The target is a DUF3800 domain-containing protein from Dehalococcoidia.

Target sequence: MEKIKALYMFLDESADSTKHRATVDTPSVTLTVVGVSSPEVAIQTAKQLIQEGKAELVELCGACGYRVAKAVYEAVGDQAPVGMTVHQFDNAPKICELIKKWG

Starting minibinder sequence: SIKNPEALTQAELDDIVRNSNPYQLLEELRDAGYSEDEIGNVFYQVIKYQVKKYNFTEEDFLIFVAFYFGAGKLTQEEIDELKVIYQRILNEN

Predicted complex (target, then binder):
């Protein structure tokens, strides 16, 4: 069985995308997680990893939002599927507390 | 299921909040054949319900809208508009 090569990106203005990354391998999946400091870095990271044959699927954390997801989709969506995390409505107060903590 | 998209009951709002997310809600409303305007009205009511249920401050409301509804980083213009909407929500029944 060929492995699926997935990219997961999370948006964090303090991240350095060359340093804040890790890869997890299973027999069927290689998952690369990358912290990206901006939408522009997210697009360039996705383009780079797709071009290098290291990503075939792009997933975005919930903090990215639809605008970043749309921008990434417009940049690479003809080469790989792009998706984003969805959260249950009743998580809202906990999410607000986490985002306030994050600053 | 929703009977009147212009005026959800508290029981309907509770069910939506406890048991769904924006993606599930959107799918259900589209499958039921509601118009874009009707869908927008349902989402507004869900937002208003959560603001009041959780006693969101203005800061909470901005975080909530940005996170759940895909705004990403809000521009100052968007922030200003949302502050007006927040005050409107506080003044509605």
């Amino acid at each position: 069985m060929e492995k699926i090569k997935a990219l997961y990106m999370f948006l964090d203005e303090s991240a350095d995308s060359t340093k804040h990354r890790a890869t997890v391998d299973t027999p069927s999946v290689t998952l690369t997680v990358v912290g990206v400091s901006s939408p522009e870095v997210a697009i360039q990271t996705a383009k780079q990893l797709i071009q290098e044959g290291k990503a075939e699927l792009v997933e975005l954390c919930g903090a990215c939002g639809y605008r970043v997801a749309k921008a990434v989709y417009e940049a690479v969506g003809d080469q790989a599927p792009v998706g984003m995390t969805v959260h249950q409505f009743d998580n809202a107060p906990k999410i607000c507390e986490l985002i306030k903590k994050w600053g | 299921s929703i009977k009147n998209p212009e005026a959800l009951t508290q029981a309907e709002l509770d069910d939506i909040v406890r048991n769904s997310n924006p993606y599930q809600l959107l799918e259900e409303l589209r499958d039921a054949g509601y118009s874009e305007d009707e869908i927008g009205n349902v989402f507004y009511q869900v937002i208003k319900y959560q603001v009041k249920k959780y006693n969101f401050t203005e800061e909470d409301f901005l975080i909530f809208v940005a996170f759940y509804f895909g705004a990403g980083k809000l521009t100052q213009e968007e922030i200003d508009e949302l502050k007006v909407i927040y005050q409107r929500i506080l003044n509605e029944n």

All structures and binding effects described here are computational predictions, with no experimental measurements behind them.

## Mutant 1: Tyr68Thr

Tyr68, in the binder's fourth helix, lies against target His87, Gln88, Phe89, Ala92 and Ile95, and hydrogen-bonds to the backbone of Gln88 and Ala92. In the prediction, Tyr68Thr seems to help binding, and the mutant becomes the incumbent.

Threonine touches only target Phe89, but its neighbors adjust: binder Ile63, Phe67 and Phe69 gain contacts with target Ile95, Ile99 and Phe89 respectively, while those with Lys100 and His87 lapse. A smaller side chain may let the helix settle better onto this hydrophobic surface.

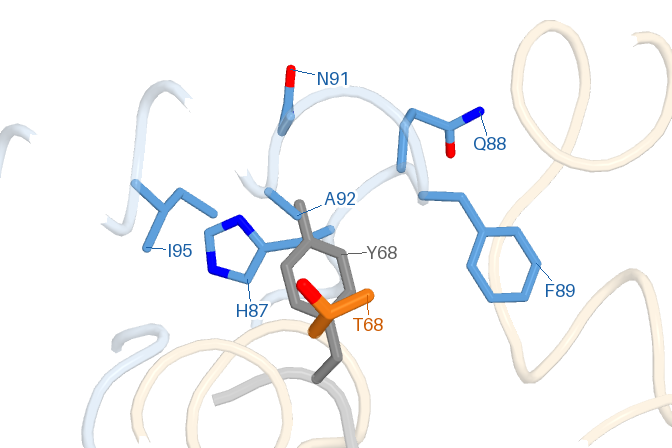
Tyr68Thr beside target His87, Gln88, Phe89, Ala92 and Ile95, with the old side chain gray, the new one orange and target residues blue. Only one of the repeated predictions is pictured each time, with dashes for its possible hydrogen bonds; the text goes by what most predictions agree on, which may be fewer bonds.

## Mutant 2: Ala71Trp

Binder Ala71, in the loop after the fourth helix, makes a backbone hydrogen bond to target Arg67. Predicted binding after Ala71Trp is stronger, so this substitution is carried forward too.

Tryptophan keeps the bond and adds contact with target Tyr66. Its broad ring probably covers aromatic surface that alanine cannot reach.

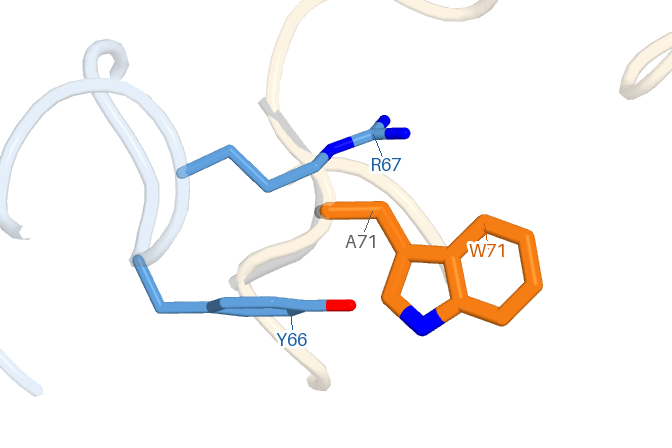
Ala71Trp with target Tyr66 and Arg67.

## Mutant 3: Leu74Asp

Leu74, further along that binder loop, only grazes target Arg67. In silico, the affinity of Leu74Asp falls far below the incumbent's.

An aspartate near an arginine sounds attractive, but the mutant has no reliable docked position, so its contacts cannot be read. Leucine may support the loop's shape in a way a charged group cannot.

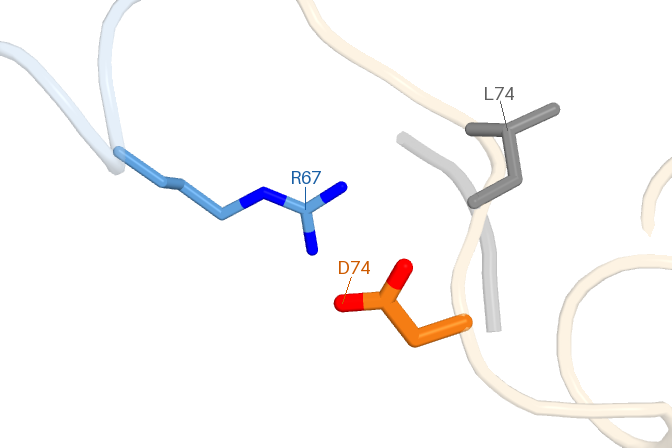
Leu74Asp near target Arg67, with the mutant laid onto the earlier design's pose.

## Mutant 4: Thr68Tyr

Binder Thr68 touches target Phe89, and this substitution restores the original tyrosine with Trp71 now present. If tested, Thr68Tyr is expected to come out far behind the incumbent.

Tyrosine recovers its old contacts and hydrogen bonds, but binder Trp71 loses target Tyr66. The bulky ring may hold the binder in a position that denies the tryptophan its partner. A residue can make more contacts and still leave the whole interface poorer.

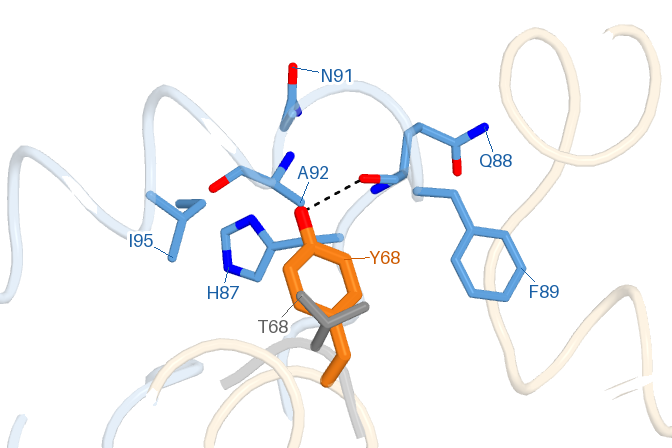
Thr68Tyr among target His87, Gln88, Phe89, Ala92 and Ile95.

## Mutant 5: Gly72Ala

Gly72, in the binder's loop, skims target Ala63, Cys64 and Gly65. Gly72Ala is predicted to render the binder much less potent at binding the target.

The added methyl group meets target Cys64, and the contacts show no obvious penalty. Glycine may be needed because it allows a close approach, or a backbone conformation that other residues find costly.

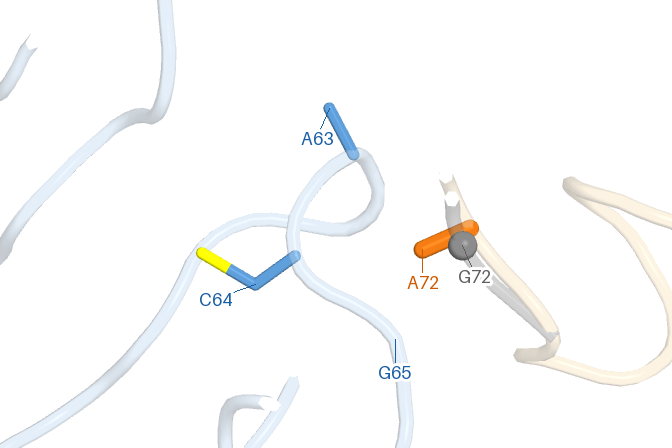
Gly72Ala beside target Ala63, Cys64 and Gly65.

## Mutant 6: Phe69Met/Glu78Lys

Binder Phe69 rests on target Phe89, and Glu78, in the fifth helix, forms a salt bridge with target Arg67. If Phe69Met/Glu78Lys is introduced, modelled binding weakens sharply.

Methionine only brushes target Tyr66 and Phe89, while lysine puts a positive charge beside Arg67. Binder Lys73 also loses its backbone bond to Arg67, and binder Val17 and Phe56 lose target Phe89 and Pro93. Charge repulsion is a plausible cause, though neither substitution is tried alone.

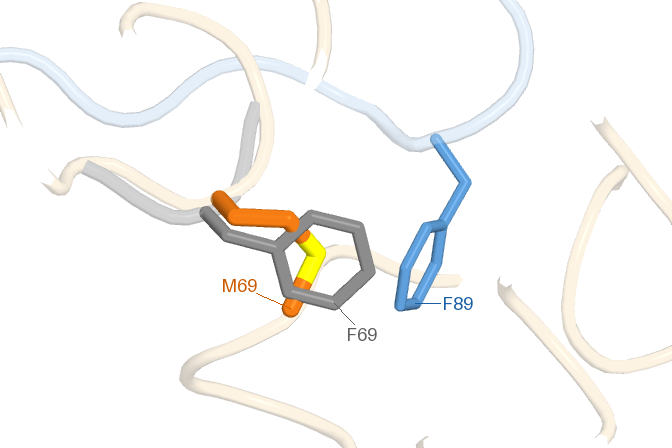
Phe69Met beside target Phe89.

## Mutant 7: Phe64Met/Gly72Leu

Phe64, in the binder's fourth helix, contacts target Ala92, and Gly72 lies lightly against target residues 63 to 65. Computationally, Phe64Met/Gly72Leu seems to hurt binding badly.

Methionine keeps the Ala92 contact and leucine reaches target Ala63, but binder Trp71 loses its backbone bond to target Arg67. Since alanine at 72 is already costly, leucine probably disturbs the loop too. The methionine's share is unknown.

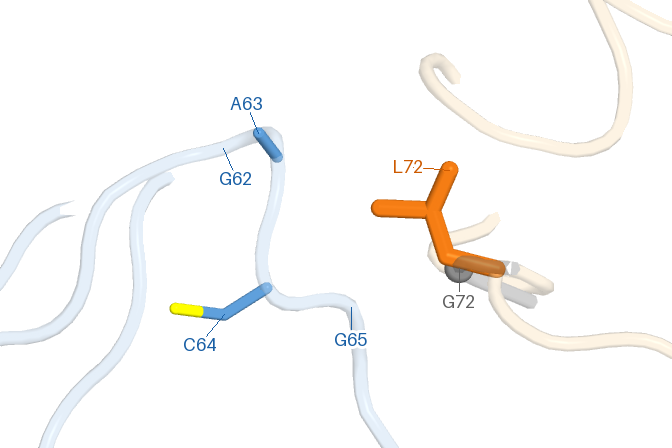
Gly72Leu beside target Gly62, Ala63, Cys64 and Gly65.

## Mutant 8: Val17Asn

Val17, in the binder's first helix, touches target Phe89 and Asp90 and shares a backbone hydrogen bond with Asp90. Predicted binding after Val17Asn is about the same, and the incumbent stays.

Asparagine keeps both interactions with Asp90 but gives up Phe89, and several nearby contacts shift. The backbone bond may be what counts here, and either residue can supply it.

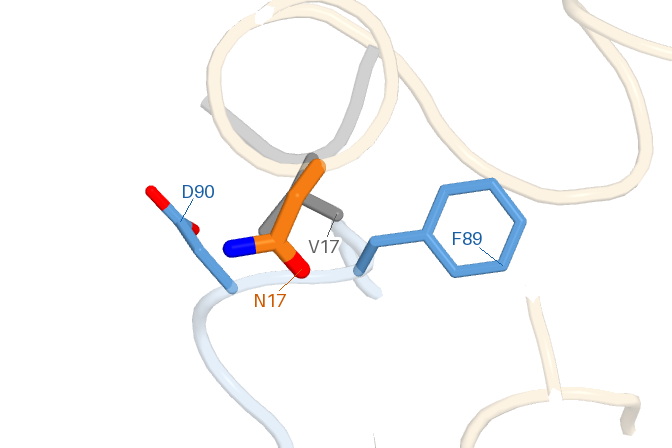
Val17Asn with target Phe89 and Asp90.

## Mutant 9: Ile16Leu/Phe67Leu

Binder Ile16, in the first helix, leans on target Phe89, while Phe67, in the fourth, spans target Gly62, Ala63, Ile95 and Ile99. In silico, the affinity of Ile16Leu/Phe67Leu declines relative to the incumbent.

Leu16 hardly reaches Phe89, and Leu67 no longer meets Gly62. Both substitutions preserve hydrophobicity but seem to loosen the fit, and either could be responsible.

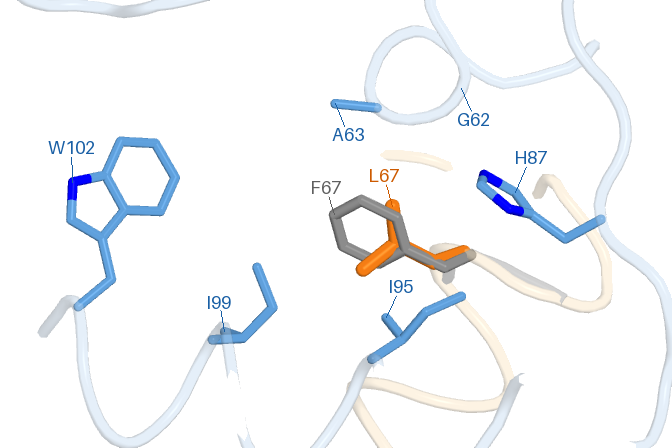
Phe67Leu among target Gly62, Ala63, Ile95 and Ile99.

## Mutant 10: Pro22Gly/Glu78Lys

Pro22, in the binder's second helix, sits against target Phe89, and binder Glu78 pairs with target Arg67. If tested, Pro22Gly/Glu78Lys is expected to finish well behind the incumbent, by a large margin.

Glycine offers Phe89 almost nothing, lysine finds no stable partner, and binder Trp71 and Lys73 lose their backbone bonds to Arg67. Both mutants carrying Glu78Lys fare very poorly, which suggests that the salt bridge matters, although losing proline's packing and rigidity could also contribute.

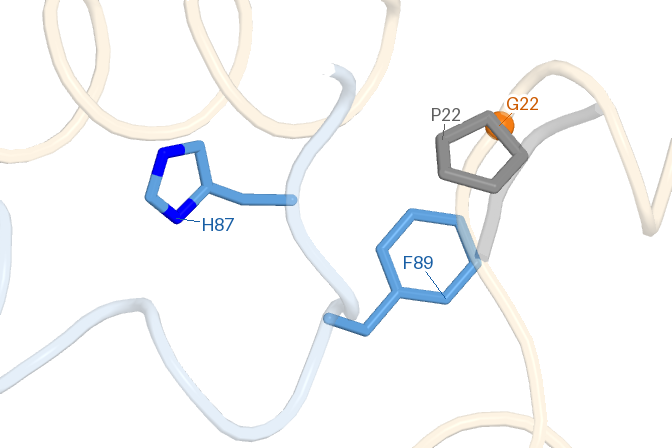
Pro22Gly near target His87 and Phe89.

## Mutant 11: Phe69Tyr

Phe69, in the binder's fourth helix, contacts target Phe89. Phe69Tyr renders the binder neither more nor less potent in the prediction, and is not kept.

Tyrosine makes the same ring contact. Its hydroxyl appears to be accommodated without gaining a partner on the target.

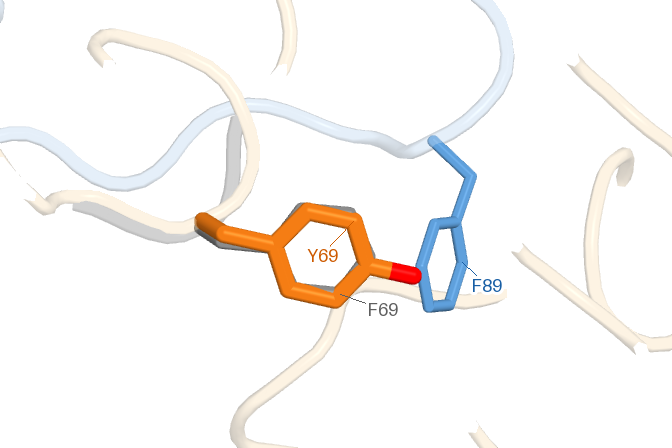
Phe69Tyr beside target Phe89.

## Mutant 12: Tyr54Phe/Asp60His

Binder Tyr54, in the third helix, touches target Pro93. Asp60, in the fourth, touches target Cys96 and forms a salt bridge with Lys100. If Tyr54Phe/Asp60His is introduced, binding is predicted to weaken greatly.

The Pro93 and Cys96 contacts survive at these positions, but the salt bridge goes, and binder Phe56 and Glu59 lose target Cys96 and Lys100. Removing the negative charge is the likelier explanation, though the lost tyrosine hydroxyl cannot be excluded.

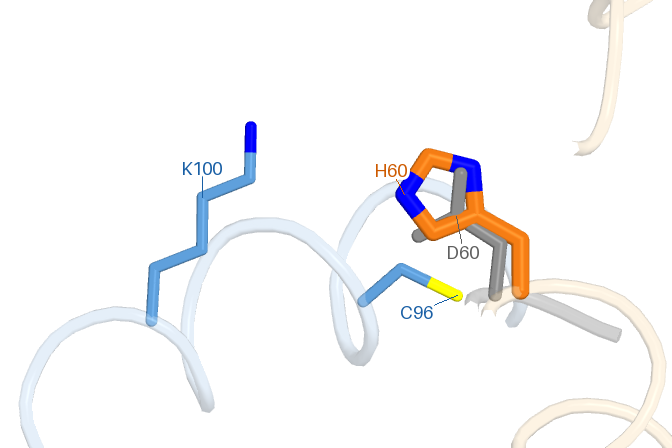
Asp60His with target Cys96 and Lys100.

## Mutant 13: Phe67Tyr

Binder Phe67 lies across target Gly62, Ala63, Ile95 and Ile99. In the model, Phe67Tyr seems not to matter for binding, so phenylalanine stays.

Tyrosine preserves all these contacts, including the one with Gly62 that leucine loses. This is consistent with a site that suits a flat aromatic ring and tolerates a hydroxyl.

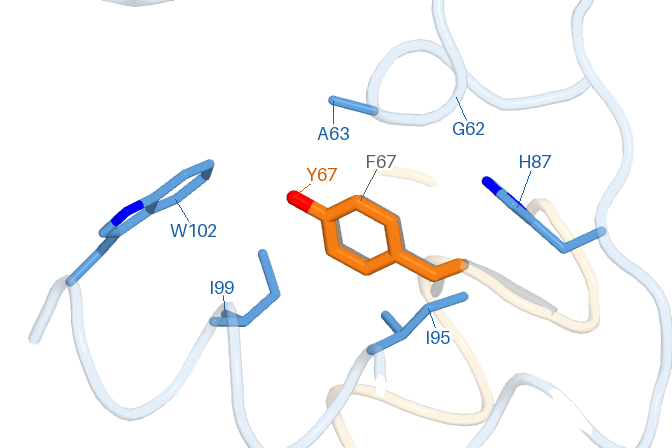
Phe67Tyr among target Gly62, Ala63, Ile95 and Ile99.

## Mutant 14: Gln50Met/Phe69Leu

Gln50, in the binder's third helix, both touches target Phe89 and hydrogen-bonds to its backbone, while binder Phe69 also contacts that residue. Computed binding after Gln50Met/Phe69Leu is stronger, and this mutant becomes the incumbent.

Methionine keeps the contact without the hydrogen bond, and leucine only grazes target Tyr66 and Phe89. Binder Phe64 now reaches Phe89, although binder Asn21 loses target Val86, and Phe56 loses Ala92 and Cys96. A better-fitting nonpolar pocket around Phe89 may outweigh these losses, but the credit belongs to the pair.

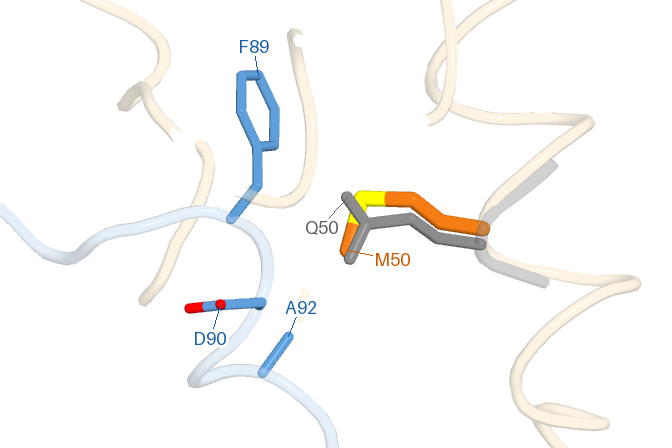
Gln50Met with target Phe89, Asp90 and Ala92.

## Mutant 15: Thr68Tyr

Binder Thr68 still touches target Phe89, now with Met50 and Leu69 nearby. In silico, the affinity of Thr68Tyr drops far below that of this incumbent.

Tyrosine contacts target His87, Asn91, Ala92 and Ile95 and remakes its hydrogen bonds, but misses Phe89. Binder Trp71 again loses target Tyr66, and binder Phe56 loses target Pro93. The repetition supports the idea that tyrosine here prevents the rest of the binder from seating well.

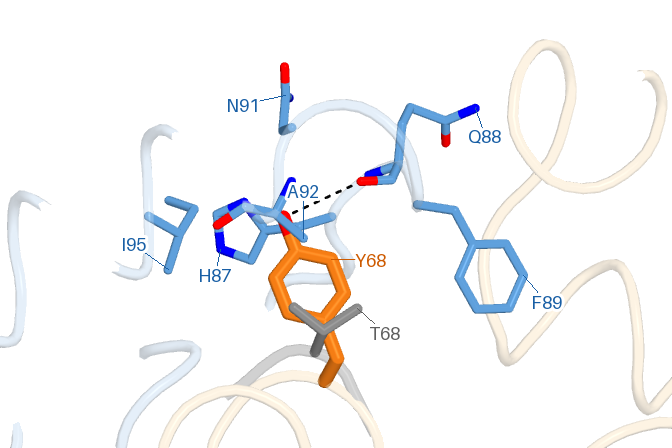
Thr68Tyr among target His87, Gln88, Phe89, Asn91, Ala92 and Ile95.

## Mutant 16: Arg18Asp/Leu74Tyr

Binder Arg18, in the first helix, has only slight contact with target Asp90, as does binder Leu74 with target Arg67. If tested, Arg18Asp/Leu74Tyr is predicted to come out behind the incumbent.

Aspartate brings a negative charge close to Asp90, tyrosine remains marginal to Arg67, and binder Val17 and Phe64 lose target Phe89. Repulsion could explain the decline, but so could replacing Leu74, which already proves sensitive to aspartate.

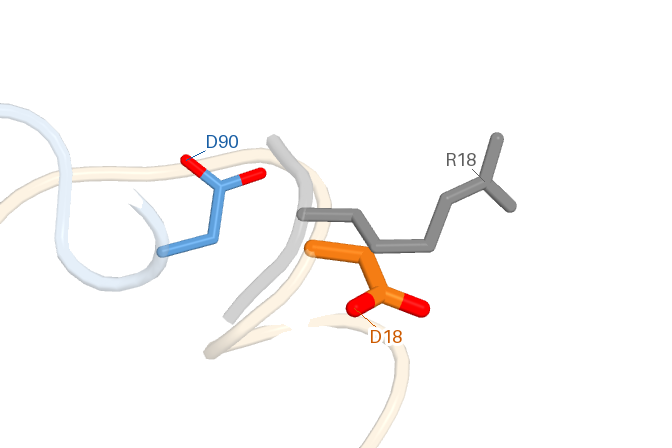
Arg18Asp near target Asp90.

## Mutant 17: Phe43Asn

Phe43, in the binder's third helix, just brushes target Phe89. Phe43Asn leaves the binder's predicted potency about unchanged, and the incumbent stands.

Asparagine makes no consistent contact with the target. The original ring probably contributes little to the interface, though it could still matter for the binder's own stability.

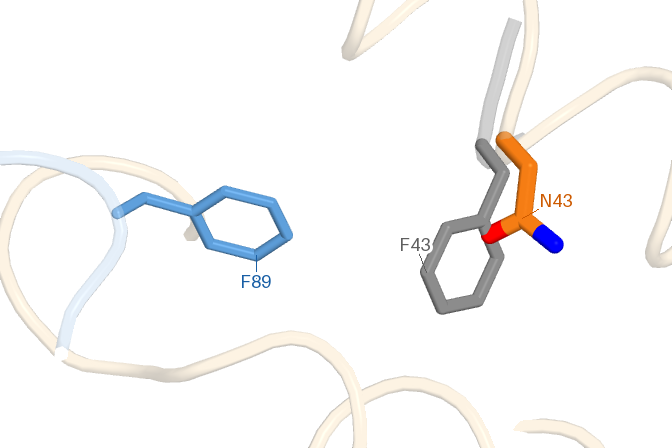
Phe43Asn near target Phe89.

## Mutant 18: Gly70Trp

Gly70, in the loop after the binder's fourth helix, shares a backbone hydrogen bond with target Tyr66. If Gly70Trp is introduced, binding is expected to weaken.

Tryptophan keeps that bond, adds another to the backbone of target Thr85, and touches target Gly65, Tyr66, Ala69 and Met84. These gains do not explain the decline. Strain in a loop suited to glycine is one possibility.

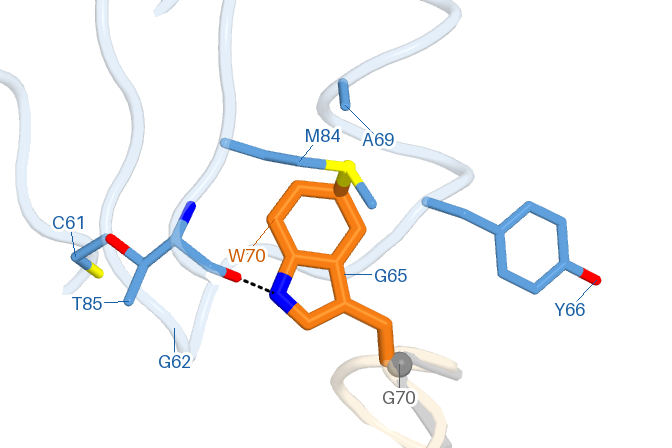
Gly70Trp among target Gly65, Tyr66, Ala69, Met84 and Thr85.

## What the target wants

The best design overall is mutant 14, carrying Gln50Met/Tyr68Thr/Phe69Leu/Ala71Trp. It is predicted to bind far better than the starting design, with a confidently modelled interface.

Final sequence: SIKNPEALTQAELDDIVRNSNPYQLLEELRDAGYSEDEIGNVFYQVIKYMVKKYNFTEEDFLIFVAFTLGWGKLTQEEIDELKVIYQRILNEN

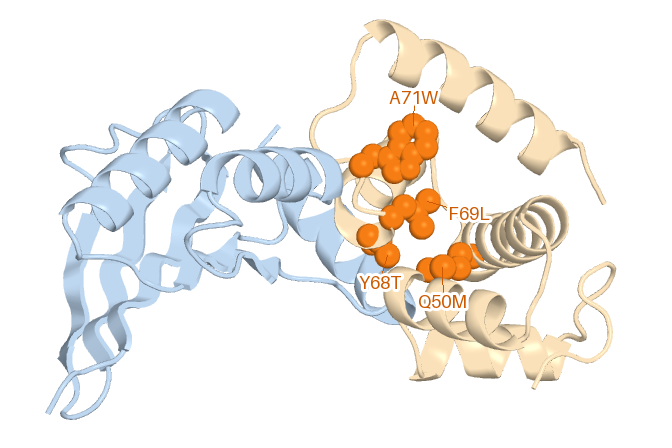
The whole final complex, with the target pale blue, the binder pale orange and the side chains that differ from the start as orange spheres.

The predictions favor a close-fitting, largely nonpolar pocket around target Phe89, formed by binder Ile16, Val17, Pro22, Leu25, Val46, Met50, Phe64 and Thr68. Backbone hydrogen bonds from binder positions 17 and 20 hold the same target loop. Position 68 does better with small threonine than with tyrosine, and Met50 is favored together with Leu69. Phenylalanine or tyrosine at 67 suits the patch formed by target Gly62, Ala63, Ile95 and Ile99.

In the binder's loop, the predictions favor tryptophan at 71 against target Tyr66, glycine at 70 and 72, and leucine at 74. They also appear to favor acidic residues at binder 60 and 78, facing target Lys100 and Arg67, though that evidence comes from double substitutions. Binder Lys73 supplies a further salt bridge, to target Glu13, whose importance is untested. Positions 17 and 43 tolerate asparagine.

The changes to avoid, on these predictions, are tyrosine at 68, side chains on the two loop glycines, aspartate at 74 and, probably, like charges facing target Arg67 or Asp90. Extra contacts at one position seem to pay only when the rest of the binder can still fit.